A glutamine in one of the target's loops sat between the two chains of an antibody Fv, within reach of both. The target was defense protein 3-like from Grapholitini, and the sequence used may be just one domain of it. Every structure and verdict here was computed; nothing was measured.

The target: MEKSGFGGQLGAVHSAKADQVSAAAQMNVIHTDNHKMDVHAFATKTMPHNQPSFATHGGGVDYMYKNTVGASASVAHTPMFKHTEQNVGAKFNLHQTPTSAMSLNLGATRSMNPHSSGGFKPSMLFNVQKKF

The starting Fv: VH: DVQLQESGPSLVKPSQTLSLTCSVTGDSVTSGFWSWIRKFPGNRLEYMGYVFGQGMFHYNPSLKSRISITRDTSKNQYYLDLNSVTTEDTATYYCANLGENYWGQGTLVTVSA VL: DIVLTQSPATLSVTPGNSVSLSCRASQSVDTDLHWYQQKSHESPRLLIKAASTLESGIPSRFSGSGSGTDFTLSINSVETEDFGMYFCQQSKSALLTFGGGTKLEIK

Numbering runs sequentially along each chain rather than by an antibody scheme. HC and LC mark the binder's heavy and light chains, and residues without either label belong to the target.

The glutamine was Gln51, flanked by Asn50 and Pro52. The site also took in Lys17, a greasy patch around Phe54, Met80 and Phe81, and the strand residues His83, Ser111 and Asn113. Each trial applied swaps to the incumbent, the best design so far, and was judged against it.

## Trial 1: HC 55 and LC 94

Swapping HC Gly55 to His and LC Ala94 to Asn made the design rank far lower. HC Gly55 had formed a backbone hydrogen bond with Asn113, and LC Ala94 had rested against Met80. The variant could not be placed reliably on the target, so there were no new contacts to interpret.

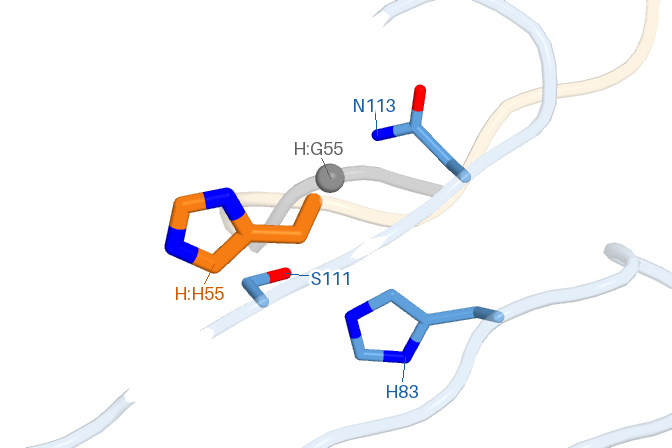
HC Gly55 to His near His83, Ser111 and Asn113, with the old side chain in gray, the new one in orange and target residues in blue. Throughout, dashed lines are the polar contacts of just the one model drawn; a bond that most other predictions lack is treated as absent in the text.

## Trial 2: HC 50 and 98

With HC Tyr50 to Arg and HC Leu98 to Tyr, the design underperformed in silico. HC Tyr50 had lain against Phe81, whereas the arginine only grazed Gln51, Pro52 and Met80. HC Tyr98 leaned on Gln51 and other binder rings reached Phe81, but HC Glu100 left Lys17. A charged side chain may have been a poor substitute for a ring beside this greasy patch.

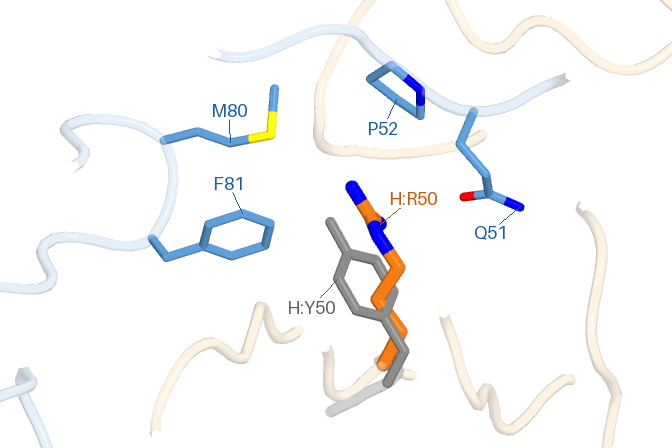
HC Tyr50 to Arg, with Gln51, Pro52, Met80 and Phe81.

## Trial 3: LC 91 and 96

LC Ser91 to Tyr and LC Leu96 to Gln were predicted to improve binding, and this design became the incumbent. The serine had touched Gln51 alone, while the tyrosine spanned Asn50 and Gln51. LC Gln96 kept the leucine's contact with Pro52 and added a hydrogen bond to Gln51, though LC Lys49 slipped off Asn50. A broad ring and an amide partner plausibly suited this amide-rich loop.

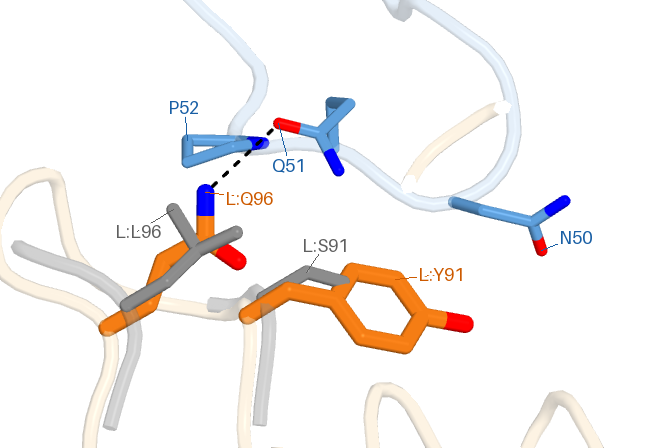
LC Ser91 to Tyr and LC Leu96 to Gln beside Asn50, Gln51 and Pro52.

## Trial 4: HC 55 and LC 91

HC Gly55 to Asp, paired with LC Tyr91 to Asn, ranked far lower. The aspartate kept the backbone bond to Asn113 and hydrogen-bonded to Ser111, but neighboring HC Gln54 lost its backbone bond to His83. LC Asn91 traded the ring's broad contact for a hydrogen bond to the Asn50 backbone, and LC His34 came away from Asn50. The new bonds apparently did not repay those losses.

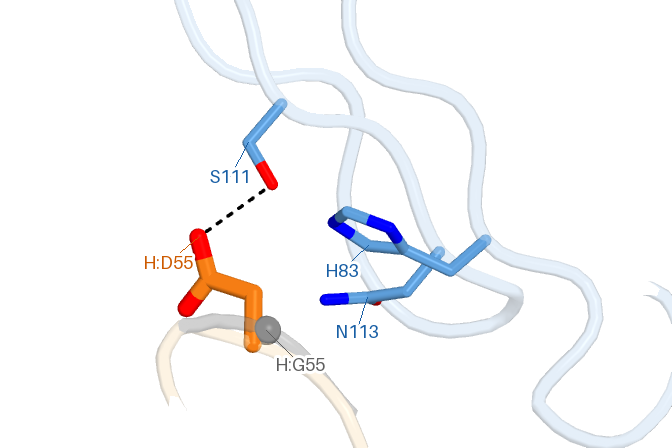
HC Gly55 to Asp, shown with His83, Ser111 and Asn113.

## Trial 5: HC 57 and LC 94

Changing HC Phe57 to Tyr and LC Ala94 to Leu was predicted to impair binding severely. The tyrosine held Asn113 and His115 but dropped Pro114. The leucine reached beyond Met80 to Pro52 and Phe81, while LC Gln96 lost touch with Pro52. These modest shifts did not explain so large a fall.

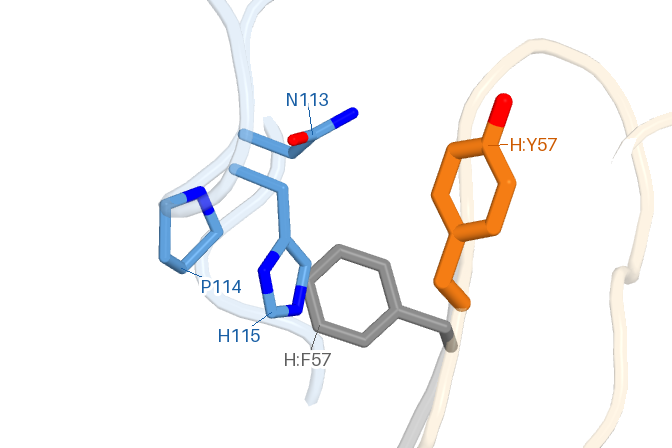
HC Phe57 to Tyr alongside Asn113, Pro114 and His115.

## Trial 6: HC 98 and 100

The design carrying HC Leu98 to Thr and HC Glu100 to Asp outperformed the incumbent in silico and replaced it. Where the leucine had merely brushed Gln51, the threonine hydrogen-bonded to it. The aspartate turned simple contact with Lys17 into a salt bridge. HC Met56 lost Phe81, but better-matched polar partners probably outweighed that.

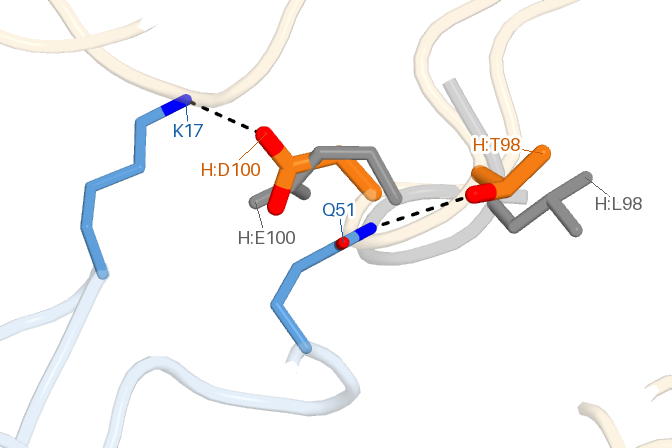
HC Leu98 to Thr and HC Glu100 to Asp, with Lys17 and Gln51.

## Trial 7: HC 50 and 99

HC Tyr50 to Ile together with HC Gly99 to Tyr underperformed badly in silico. The isoleucine gave up Phe81 and found no lasting partner. HC Tyr99 pressed against Pro48 and Gln51 but lacked the glycine's backbone bond to Asn50. Some new packing appeared elsewhere, yet HC Phe33 left Gln51 and HC Gln54 lost its backbone bonds to His83 and Ser111, suggesting that the whole interface had shifted.

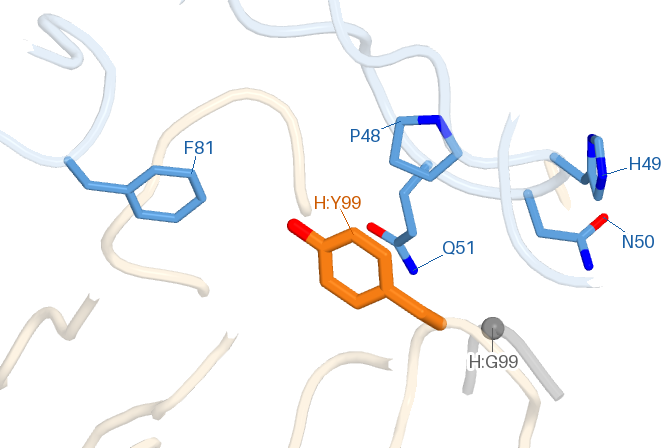
HC Gly99 to Tyr among Pro48, His49, Asn50, Gln51 and Phe81.

## Trial 8: HC 99 and LC 94

After HC Gly99 to Ser and LC Ala94 to His, the design ranked much lower. The serine preserved the backbone bond to Asn50 and added packing on the loop. The histidine kept Met80, touched Pro52 and bonded to the Ser53 backbone, but lost the contact the alanine by then had with Phe81. HC His58 also left Phe81, and HC Gln54 lost its bond to Ser111. Either position may have had little room to spare.

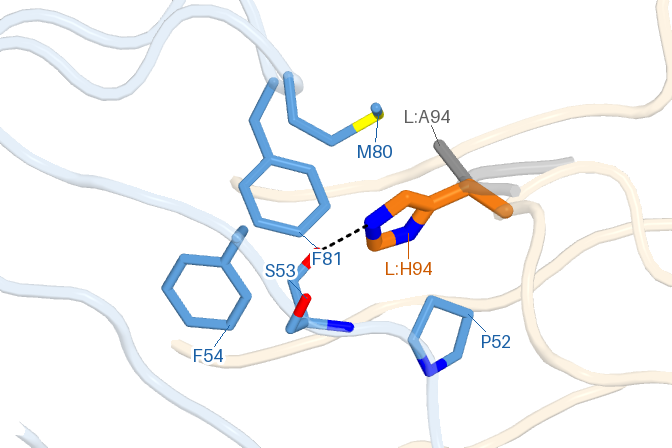
LC Ala94 to His, with Pro52, Ser53, Phe54, Met80 and Phe81.

## Trial 9: HC 100 and LC 92

HC Asp100 to Glu and LC Lys92 to Arg left the ranking essentially unchanged, so the incumbent stayed. This time glutamate did form the salt bridge with Lys17, and HC Ser31 gained a hydrogen bond to that lysine. The arginine, like LC Lys92, only skimmed Pro52. Both swaps conserved charge, and either acid seemed able to serve Lys17.

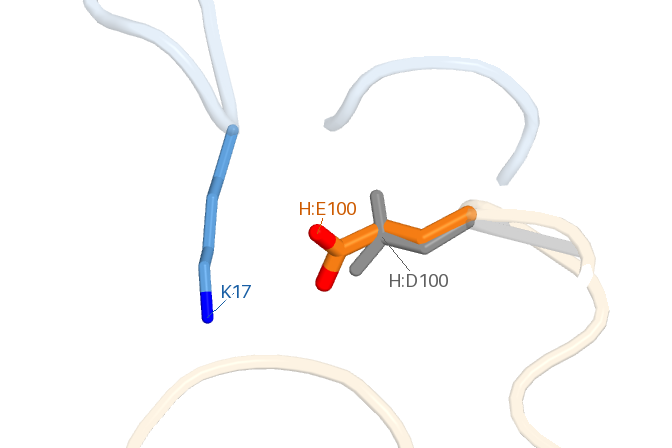
HC Asp100 to Glu opposite Lys17.

## Trial 10: HC 55 and LC 96

Combining HC Gly55 to Glu with LC Gln96 to Leu was predicted to impair binding. The glycine had only lightly touched the strands, while the glutamate leaned on Ser111 and hydrogen-bonded to Asn113. However, HC Gln54 lost its backbone bonds to His83 and Ser111. The restored leucine contacted Pro52 but could not hydrogen-bond to Gln51. Either loss could have contributed.

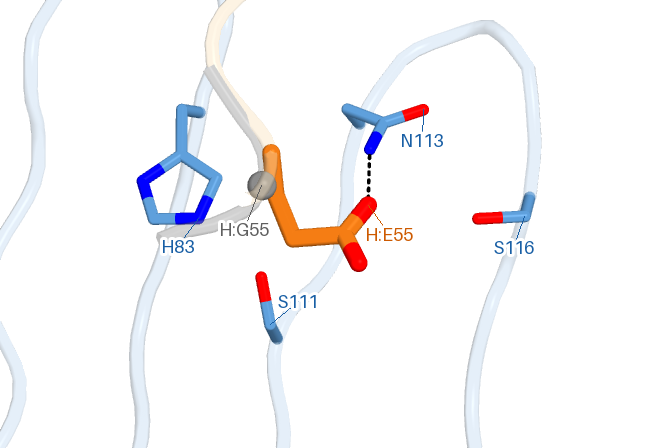
HC Gly55 to Glu near His83, Ser111, Asn113 and Ser116.

## Trial 11: HC 31 and LC 91

HC Ser31 to Ile and LC Tyr91 to Trp sent the design far down the ranking. The isoleucine made fuller contact with Lys17 than the serine had. The tryptophan covered Gln51 and Pro52 instead of Asn50 and Gln51. Despite extra hydrophobic contacts elsewhere, HC Thr98 and HC Gly99 lost their hydrogen bonds to the loop, and LC His34 left Asn50. The larger ring may have displaced that loop.

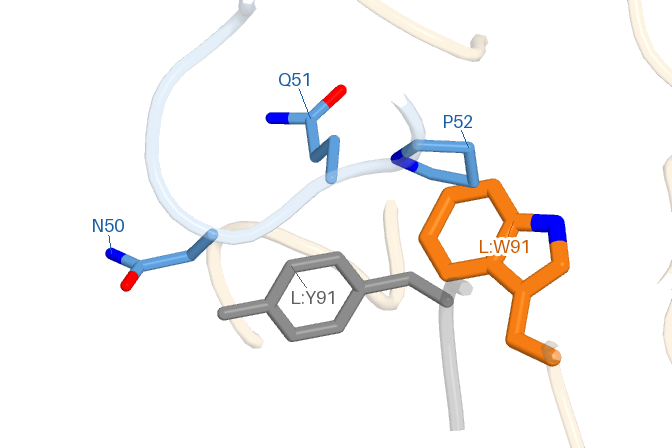
LC Tyr91 to Trp beside Asn50, Gln51 and Pro52.

## Trial 12: HC 55 and 99

A variant with HC Gly55 to Glu and HC Gly99 to Pro underperformed by a wide margin in silico. The glutamate gained a hydrogen bond to Ser111 and a salt bridge with Lys121, but HC Gln54 again lost its backbone bonds, and HC Phe57 left Asn113. The proline touched Gln51 without retaining the bond to Asn50. Glycine's small size and flexibility may have let these binder loops approach closely.

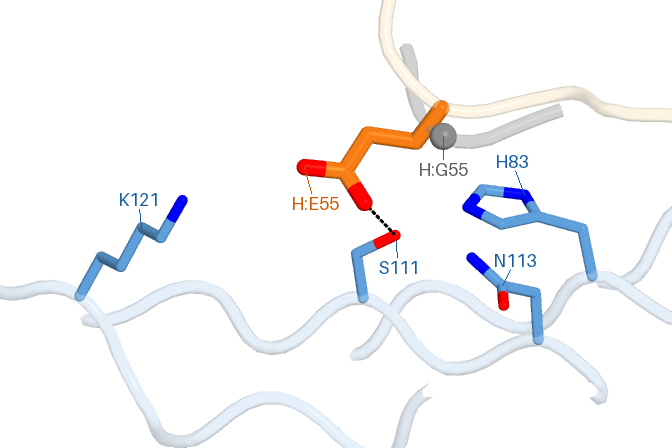
HC Gly55 to Glu, with His83, Ser111, Asn113 and Lys121.

## Trial 13: HC 33 and LC 93

The pairing of HC Phe33 to Ile and LC Ser93 to Gly ranked lower. The phenylalanine had covered Pro48 and Gln51, whereas the isoleucine reached only Gln51. LC 93 scarcely met Pro52 in either form, and HC Gln54 lost its bond to Ser111. Removing a flat ring from against a proline was a plausible cost.

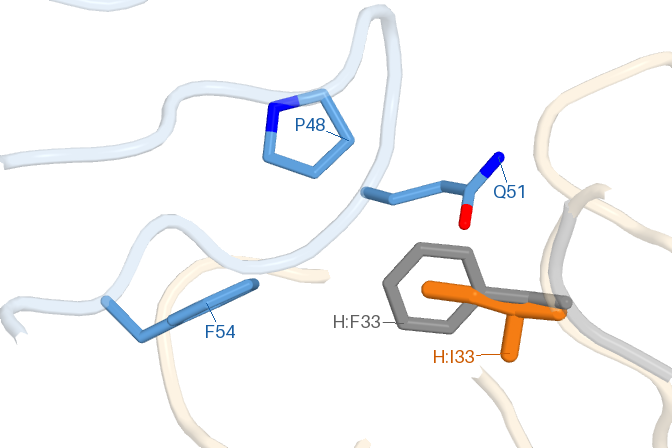
HC Phe33 to Ile near Pro48, Gln51 and Phe54.

## Trial 14: LC 91 and 94

LC Tyr91 to Trp and LC Ala94 to Tyr were predicted to impair binding sharply. The original residues had met Asn50 and Gln51, and Met80 and Phe81, respectively. No trustworthy arrangement emerged for the variant, so crowding by the larger rings remained only a guess.

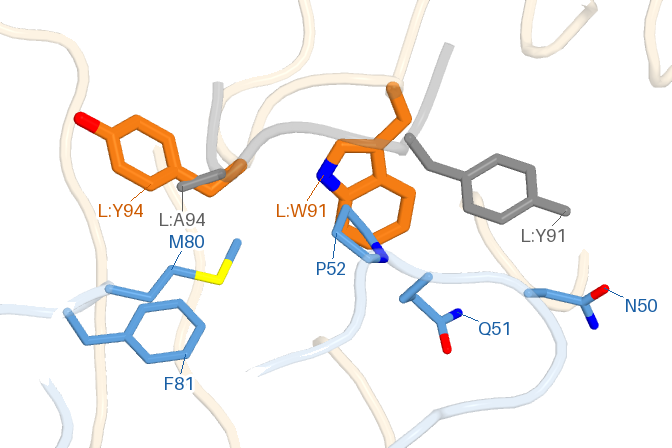
LC Tyr91 to Trp and LC Ala94 to Tyr, with Asn50, Gln51, Pro52, Met80 and Phe81.

## What the predictions favored

The best design came from trial 6 and carried LC Ser91 to Tyr, LC Leu96 to Gln, HC Leu98 to Thr and HC Glu100 to Asp. It ranked far higher than the start, with a moderately confident predicted interface.

Its sequence: VH: DVQLQESGPSLVKPSQTLSLTCSVTGDSVTSGFWSWIRKFPGNRLEYMGYVFGQGMFHYNPSLKSRISITRDTSKNQYYLDLNSVTTEDTATYYCANTGDNYWGQGTLVTVSA VL: DIVLTQSPATLSVTPGNSVSLSCRASQSVDTDLHWYQQKSHESPRLLIKAASTLESGIPSRFSGSGSGTDFTLSINSVETEDFGMYFCQQYKSALQTFGGGTKLEIK

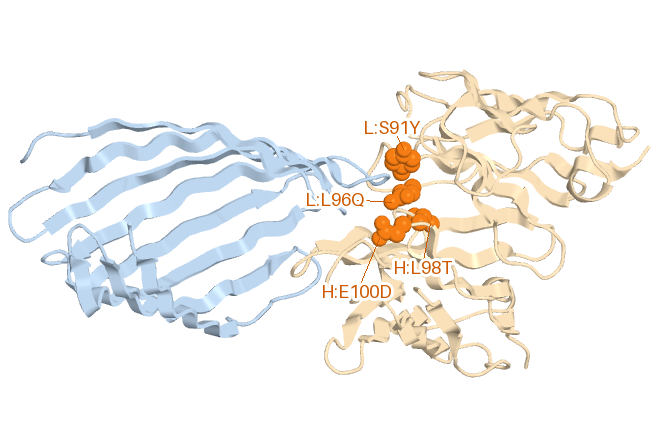
The final complex, with the target in pale blue, the binder in pale orange and side chains that differ from the start as orange spheres.

Because swaps came in pairs, each preference is an inference. At Asn50 and Gln51, the predictions favored hydrogen bonds from HC Thr98, LC Gln96 and the HC Gly99 backbone, with tyrosine at LC 91 as a cover. Lys17 paired with acids at HC 27 and HC 100, the latter apparently either Asp or Glu. Aromatic rings suited the nonpolar surfaces: HC Phe33 on Pro48, HC Tyr50 on Phe81, and HC Phe52 on Phe54 and Phe81.

The predictions also favored glycine at HC 55 and HC 99 and alanine at LC 94, since every design that enlarged one of them ranked lower. The other things to avoid were tryptophan or asparagine at LC 91, removing the rings at HC 33 or HC 50, and new contacts bought at the cost of HC Gln54's backbone bonds to His83 and Ser111.